# Interface changes in a minibinder for a bacterial SH3 domain protein

The target was a variant SH3 domain-containing protein from Bacillales, or possibly one domain of it. Its binding site spread across β-strands and neighbouring loops, where aromatic side chains lay among many acidic ones.

Target sequence: MKQYKVIHPHKSNYPDPIVLAKGDIVHYGEEDTEFPNWIFCESIKSKKRGWVPKQILSTPNEELIAKVKEDYAAYELNVTPGMIVLKEFELNEWSLVHTTEGEKGWVPNKVITPLKQ

Starting 65-residue minibinder: QELTPEERRAVVRRVLPLAQGLAGNPGASREARTALRQSLTTHEFVAFNKLLPKAKREARRRAQQ

Predicted complex (target, then binder):
Amino acid sequence: MKQYKVIHPHKSNYPDPIVLAKGDIVHYGEEDTEFPNWIFCESIKSKKRGWVPKQILSTPNEELIAKVKEDYAAYELNVTPGMIVLKEFELNEWSLVHTTEGEKGWVPNKVITPLKQ
Amino acid sequence: QELTPEERRAVVRRVLPLAQGLAGNPGASREARTALRQSLTTHEFVAFNKLLPKAKREARRRAQQ
Repeated sequence: MKQYKVIHPHKSNYPDPIVLAKGDIVHYGEEDTEFPNWIFCESIKSKKRGWVPKQILSTPNEELIAKVKEDYAAYELNVTPGMIVLKEFELNEWSLVHTTEGEKGWVPNKVITPLKQ
Repeated sequence: QELTPEERRAVVRRVLPLAQGLAGNPGASREARTALRQSLTTHEFVAFNKLLPKAKREARRRAQQ
């Protein structure tokens, strides 16, 4: 994993976001206008809602129901400038990162920059 | 559980203005759009998602007049 430096603050407003397992069924909602390919869904099982990558969802049927293709958790990481994080991967202008203390969560790509190697 | 016809009409009555308002405000923040959707019951969420594309087409049509 490559090291990144936080250059802007990010704070999650979602204390109990959607968590999905492969095979879960969701109500498929609107695609985000700020960050394309993020779909606002509700888990049929848990009733929790959150932004889900379009890539892990089947095409919705006529009732706007879709199947989840991969495990996913919508936790966002709270970060402050100067923090060092490790990027696991990047999707749809967001990155899944780890802190040095082992916390894991999503941050917008715009709040991090690569550390010079 | 299915809604009665009266209950379905009440759901649509509540969410249609919300869909139209959101469609008419394309600059609304991600937080505002999320908060709106979080305020909905499951039945309202489903109805809202079905109504929003229609509301967006109507708003776009008005903007071109």

All structures and binding outcomes here were computed, so experiments might show something different.

At the start, binder helix 2 lay against target Tyr14, Phe40 and Trp51, the following loop made backbone hydrogen bonds to target Arg49, and helix 3 met target His27, Glu30, Glu42 and Glu63. A script made each candidate by changing the best design so far, called the current lead.

## L40F+P53R

In the starting design, binder loop residue Leu40 bonded to target Arg49 through its backbone, while Pro53 in helix 3 had no lasting contact. With L40F+P53R, predicted binding went up, and the candidate became the current lead.

Binder Phe40 kept the backbone bond, Arg53 and Lys50 settled against target Leu64, and binder Arg33 formed a salt bridge with target Glu30, which binder Arg37 no longer touched. Removing a proline may also have steadied helix 3, although neither change was tested alone.

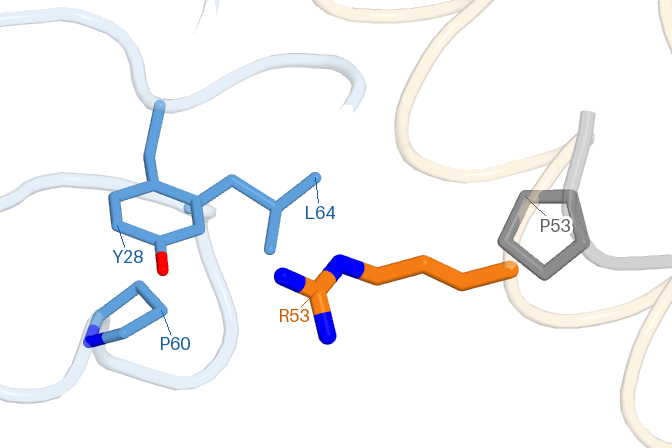
P53R is shown with target Tyr28, Pro60 and Leu64, with the old side chain in gray, the new one in orange and target residues in blue. Only one of the repeated predictions is pictured each time, with dashes for its possible hydrogen bonds; the discussion ignores those that don't recur across predictions.

## R33Y+T42Y

Binder Arg33 in helix 2 paired with target Glu30, and binder Thr42 in helix 3 touched and hydrogen-bonded to target Glu42. Following R33Y+T42Y, the complex showed severely impaired predicted binding, and the current lead stayed.

The candidate could not be placed reliably on the target. The lost positive charge, or a bulky ring in place of a small polar group, could have been responsible.

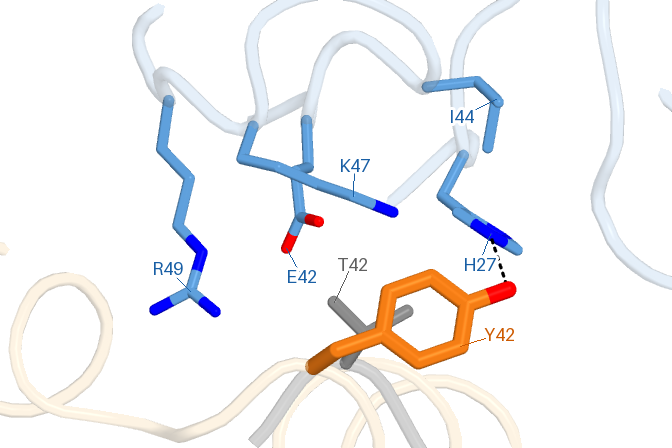
T42Y is shown with target His27, Glu42, Ile44, Lys47 and Arg49.

## L22P+F45M

Binder Leu22 in helix 1 grazed target Glu30, whereas binder Phe45 in helix 3 rested on target His27, Phe40, Cys41, Glu42 and Arg49. The modelled binding of L22P+F45M was far weaker than that of the current lead, and the candidate was dropped.

No dependable binding arrangement emerged. Proline may have disrupted helix 1, and flexible methionine may have covered the target's strands less well than a flat ring.

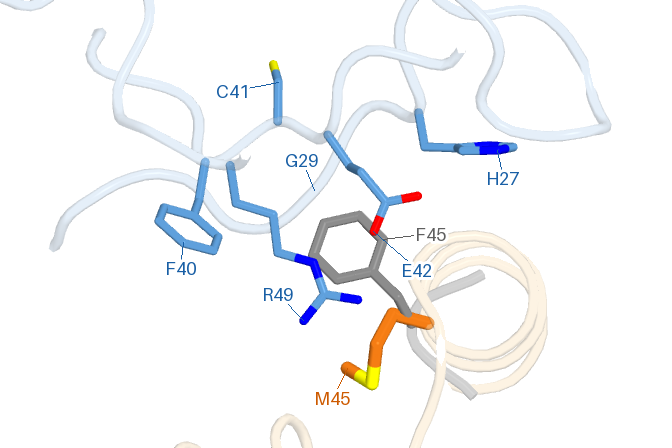
F45M is superimposed on the earlier design's pose, with target His27, Phe40, Cys41, Glu42 and Arg49.

## R33E+L36P

In binder helix 2, Arg33 made its salt bridge to target Glu30, while Leu36 contacted target Glu30 and Phe40 and made a backbone bond to target Arg49. R33E+L36P was predicted to weaken binding sharply and was not kept.

The binder's position became uncertain. Plausibly the acidic surface repelled the new glutamate, the proline distorted the helix, or both.

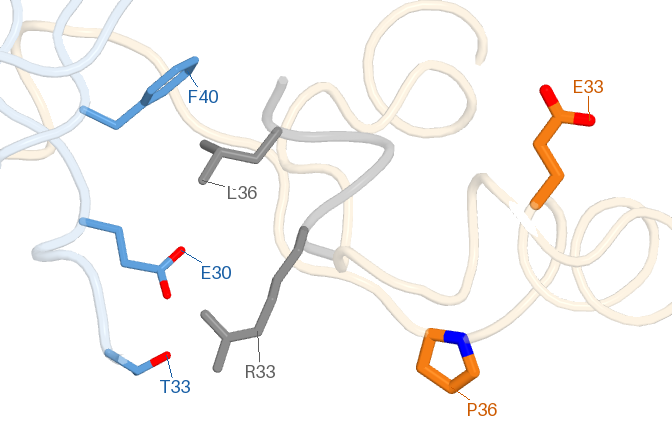
R33E+L36P is overlaid on the earlier design's pose, with target Glu30, Thr33 and Phe40.

## L22M+L36F

Binder Leu22 lightly touched target Glu30, and binder Leu36 met target Glu30, Phe40 and Arg49. With L22M+L36F, the candidate ranked alongside the current lead in predicted binding and did not replace it.

Binder Met22 remained marginal and Phe36 held no consistent contact. Elsewhere, binder Arg30 paired with target Glu76, and binder Glu31 hydrogen-bonded to target Asn13 and Tyr14, possibly offsetting the loss.

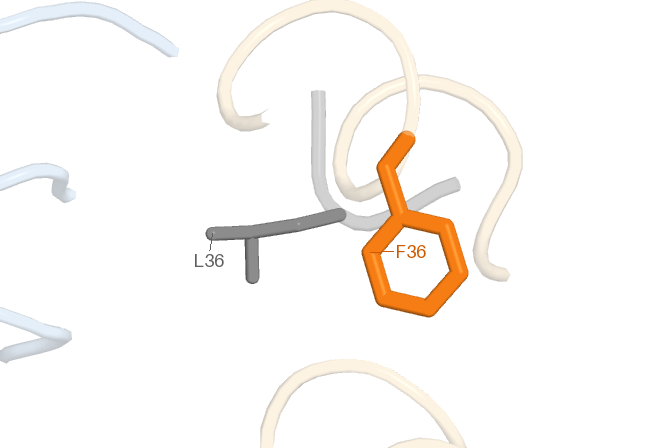
L36F is shown with the old binder laid onto the new pose and no target residue near enough to draw.

## K50N+R53F

In binder helix 3, Lys50 formed a salt bridge with target Glu63, and both it and Arg53 leaned on target Leu64. Applied to the current lead, K50N+R53F disfavored computed binding and was discarded.

Binder Asn50 only brushed target Leu64, and binder Phe53 found no stable partner. Losing both long, basic side chains probably outweighed the new bonds from binder Arg33 to target Asp32 and Thr33.

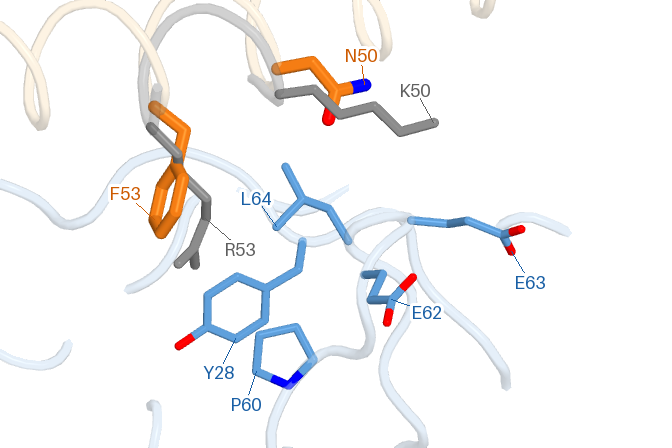
K50N+R53F is shown with target Tyr28, Pro60, Glu62, Glu63 and Leu64.

## L22W+F40A

Binder Leu22 just reached target Glu30, and the binder's loop Phe40 bonded to target Arg49 through its backbone. With L22W+F40A, predicted binding stayed about level, so the current lead was retained.

Binder Trp22 lay more fully against target Glu30, and binder Ala40 preserved the backbone bond. This suggested that the loop position did not need a large side chain, although opposing effects could have cancelled.

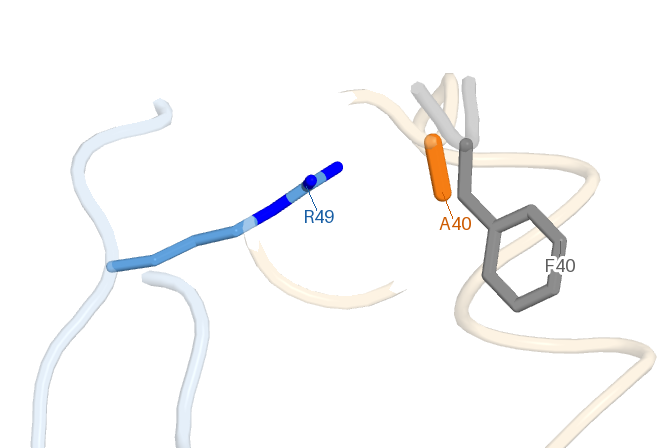
The binder's F40A change is shown with target Arg49.

## T4S+R37F

Binder Thr4, in the N-terminal loop, had no regular target contact, while Arg37 in helix 2 lay on target Phe40 and Trp51. Following T4S+R37F, the complex showed improved predicted binding, and the candidate became the current lead.

Binder Phe37 kept both aromatic neighbours, reached target Glu30 and made a backbone bond to target Arg49. Binder Arg30 gained contacts with target Glu34, Phe35 and Trp94, while binder Phe45 lost touch with target Arg49. Since Ser4 stayed out of the interface, ring-to-ring packing at position 37 was the likelier explanation, though it was not isolated.

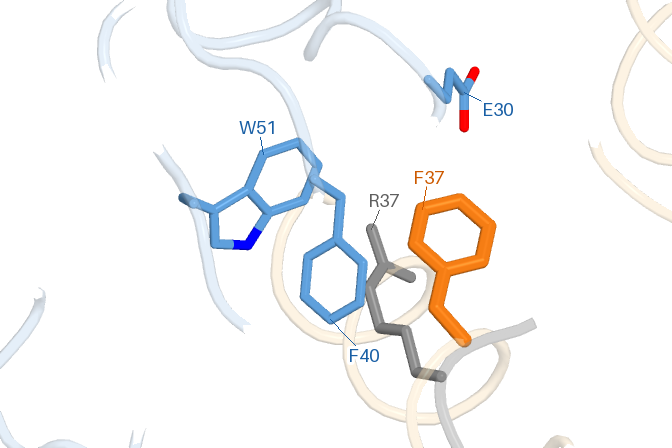
R37F is shown with target Glu30, Phe40 and Trp51.

## L22Y+G24A

In binder helix 1, Leu22 skimmed target Glu30 and Gly24 had no persistent contact. The modelled binding of L22Y+G24A was stronger than that of the current lead, and both changes were carried forward.

Binder Tyr22 rested against target Glu30 and binder Pro26 against target Thr33, while binder Arg30 gave up its bonds to target Asp32 and Glu34. Ala24 made no steady contact but may have stabilized the helix. Added bulk at position 22 seemed an incomplete explanation, because the Trp22 candidate had made the same contact without a gain.

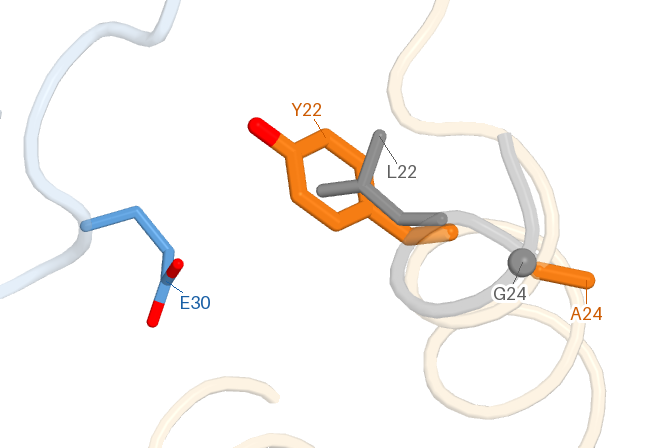
L22Y+G24A is shown with target Glu30.

## A35V+F37V

In binder helix 2, Ala35 grazed target Tyr14, and Phe37 sat against target Glu30, Phe40 and Trp51. A35V+F37V was predicted to weaken binding greatly and was rejected.

Binder Val37 kept target Phe40 and the backbone bond to Arg49 but lost Glu30 and Trp51, and binder Val35 had no lasting contact. Binder Pro26 left target Thr33, and binder Arg30 left target Phe35 and Glu76. Valine may have been too short at position 37, and two β-branched residues could have strained the helix.

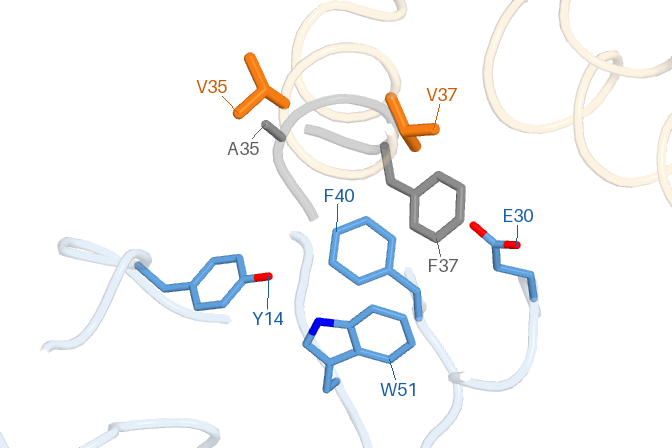
A35V+F37V is shown with target Tyr14, Glu30, Phe40 and Trp51.

## K50R+L52I

In binder helix 3, Lys50 paired with target Glu63 and Leu52 touched target Glu30. With K50R+L52I, predicted binding ranked level with that of the current lead, which stayed in place.

Binder Ile52 kept its contact, but Arg50 only brushed target Glu63 and Leu64. The lost salt bridge was apparently dispensable, or was balanced by a new one between binder Arg33 and target Glu34.

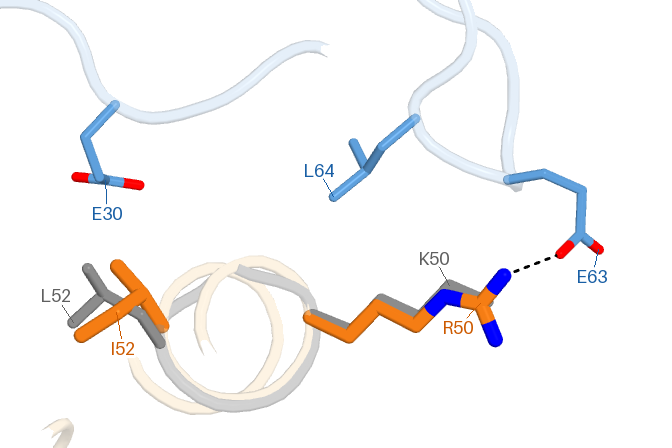
K50R+L52I is shown with target Glu30, Glu63 and Leu64.

## A35V+F37W

Binder Ala35 lay at the edge of target Tyr14, and binder Phe37 covered target Glu30, Phe40 and Trp51. Applied to the current lead, A35V+F37W strongly disfavored computed binding and was set aside.

Binder Trp37 retained all the partners of Phe37, but binder Arg30 lost target Phe35 and Trp94, and binder Pro26 lost target Thr33. The larger ring may have shifted helix 2. However, Val35, again without steady contact, was shared with A35V+F37V and could have caused both declines.

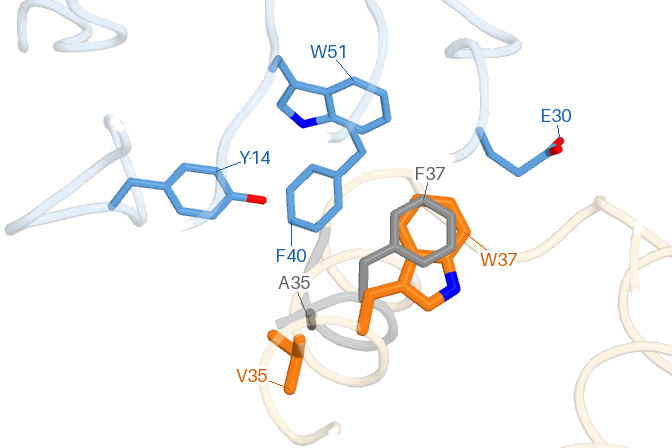
A35V+F37W is shown with target Tyr14, Glu30, Phe40 and Trp51.

## R30F+L52R

Binder Arg30 in helix 2 lay along target Phe35, Trp51 and Trp94 and paired with Glu76, while binder Leu52 touched target Glu30. With R30F+L52R, predicted binding remained about the same, and the current lead was kept.

Binder Phe30 retained the aromatic partners and added target Asn13 and Asp32, while binder Arg52 formed a salt bridge with target Glu30. These gains, with new charge pairs from binder Arg33 and Arg53, may have compensated for the lost link to target Glu76.

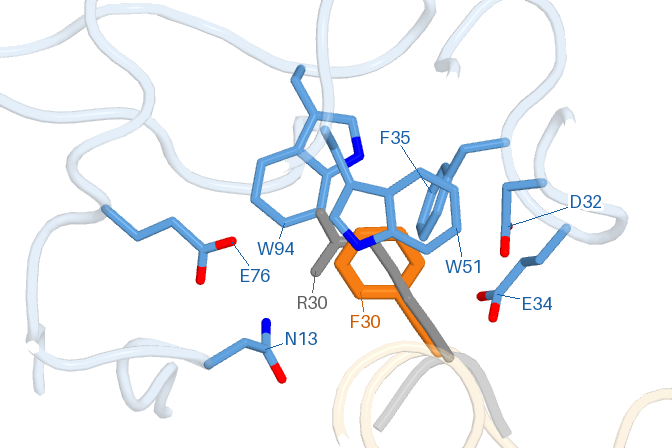
R30F is shown with target Asn13, Asp32, Phe35, Trp51, Glu76 and Trp94.

## T34D+Q38I

In binder helix 2, Thr34 touched target Tyr14 and hydrogen-bonded to Trp51, while binder Gln38 lay on target Tyr14 and Phe40. Following T34D+Q38I, the complex showed much poorer predicted binding, and the changes were dropped.

Binder Asp34 hydrogen-bonded to target Tyr14 and Trp51, but binder Ile38 lost target Phe40, and binder Arg30 lost target Phe35 and Trp51. Partly burying a negative charge in an acidic site may have cost more than the hydrogen bonding returned.

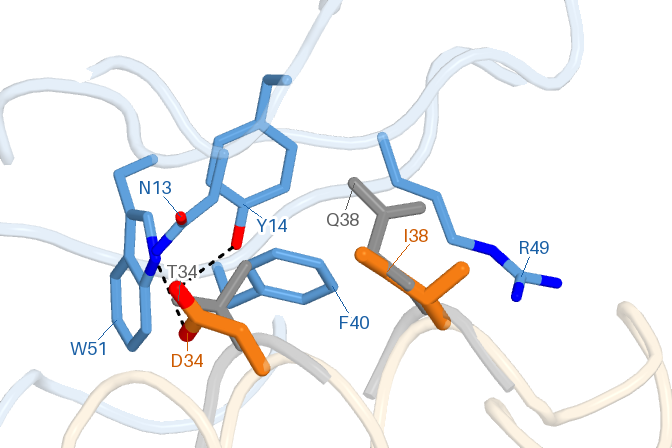
T34D+Q38I is shown with target Asn13, Tyr14, Phe40, Arg49 and Trp51.

## Y22F+K56Y

Binder Tyr22 rested on target Glu30, which also formed a salt bridge with Lys56 in binder helix 3. The modelled binding of Y22F+K56Y was weaker than that of the current lead, and the candidate was not kept.

Binder Phe22 preserved its contact, whereas Tyr56 scarcely reached the glutamate. The lost charge pair was a plausible cause, even though binder Arg33 now paired with target Glu30. Removal of the hydroxyl at position 22 could also have contributed.

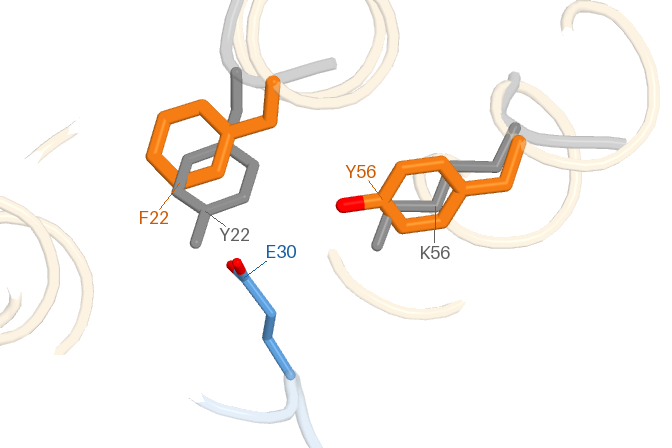
Y22F+K56Y is shown with target Glu30.

## P26G+T41I

In the binder's loops, Pro26 touched target Thr33, and Thr41 made a backbone bond to target Arg49. P26G+T41I was predicted to weaken binding severely, leaving the current lead unchanged.

The binder adopted a different pose, with Gly26 lacking a steady partner and Ile41 against target Ala74 and Tyr75. A looser loop and a new hydrophobic side chain may together have undermined the original arrangement.

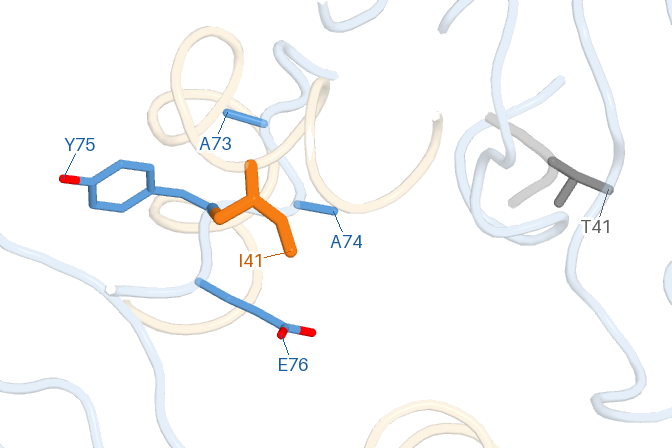
T41I is shown with the old binder laid onto the new pose, beside target Ala73, Ala74, Tyr75 and Glu76.

## T34V+Q38F

Binder Thr34 hydrogen-bonded to target Trp51 and touched Tyr14, while binder Gln38 contacted target Tyr14, Phe40 and, through its backbone, Arg49. With T34V+Q38F, the candidate ranked below the current lead in predicted binding and was discarded.

Binder Val34 touched the same rings without the hydrogen bond, and Phe38 traded target Tyr14 for packing against target Arg49. Binder Pro26 lost target Thr33, and binder Arg30 exchanged target Phe35 and Glu76 for other partners. The missing hydroxyl or the added bulk may have unsettled helix 2.

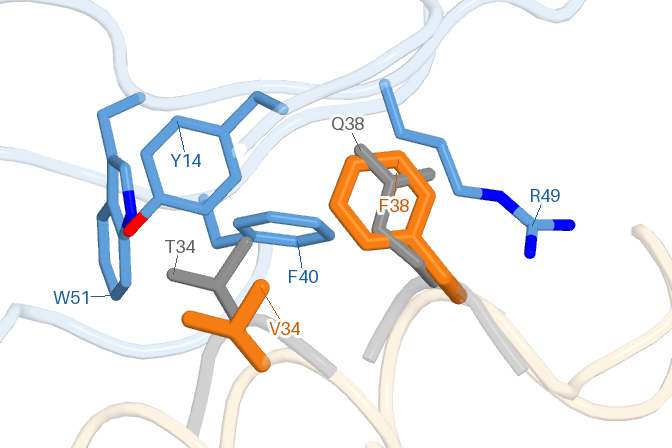
T34V+Q38F is shown with target Tyr14, Phe40, Arg49 and Trp51.

## T4S+L22Y+G24A+R37F+L40F+P53R

The best design overall combined L40F+P53R, T4S+R37F and L22Y+G24A. Its predicted binding was far better than that of the start, and its interface was modelled with confidence.

Final sequence: QELSPEERRAVVRRVLPLAQGYAANPGASREARTALFQSFTTHEFVAFNKLLRKAKREARRRAQQ

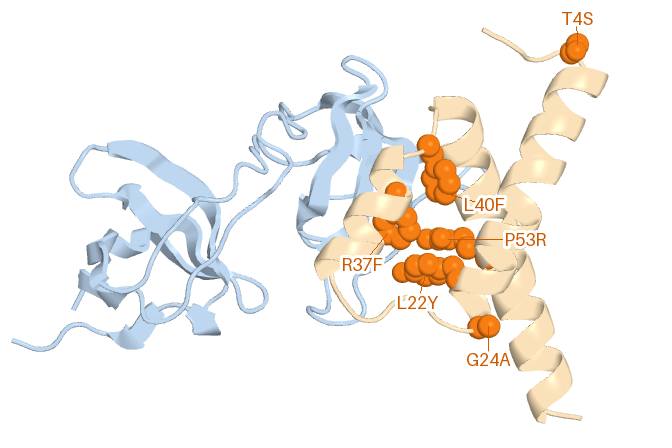
The whole final complex is shown with the target in pale blue, the binder in pale orange and side chains that differ from the start as orange spheres.

The predictions favored a binder with an aromatic centre: Phe37 against target Phe40 and Trp51, and Phe45 across target His27, Phe40, Cys41 and Glu42. Around it they favored neutral polar side chains, with binder Thr34 and Gln38 beside target Tyr14 and binder Thr42 at target Glu42, while the binder backbone at positions 37, 38, 40 and 41 held target Arg49. Binder position 30 accepted arginine or phenylalanine against target Phe35, Trp51 and Trp94. At the largely acidic rim, the favored binder residues were basic Arg33, Arg53 and Lys56, together with Tyr22 and Pro26.

Because changes came in pairs, individual contributions remained inferences. With that caveat, the predictions argued against prolines within the helices, acidic residues at binder positions 33 and 34, valine at 35, a bulky ring at 42, and loop changes that pull the backbone away from target Arg49.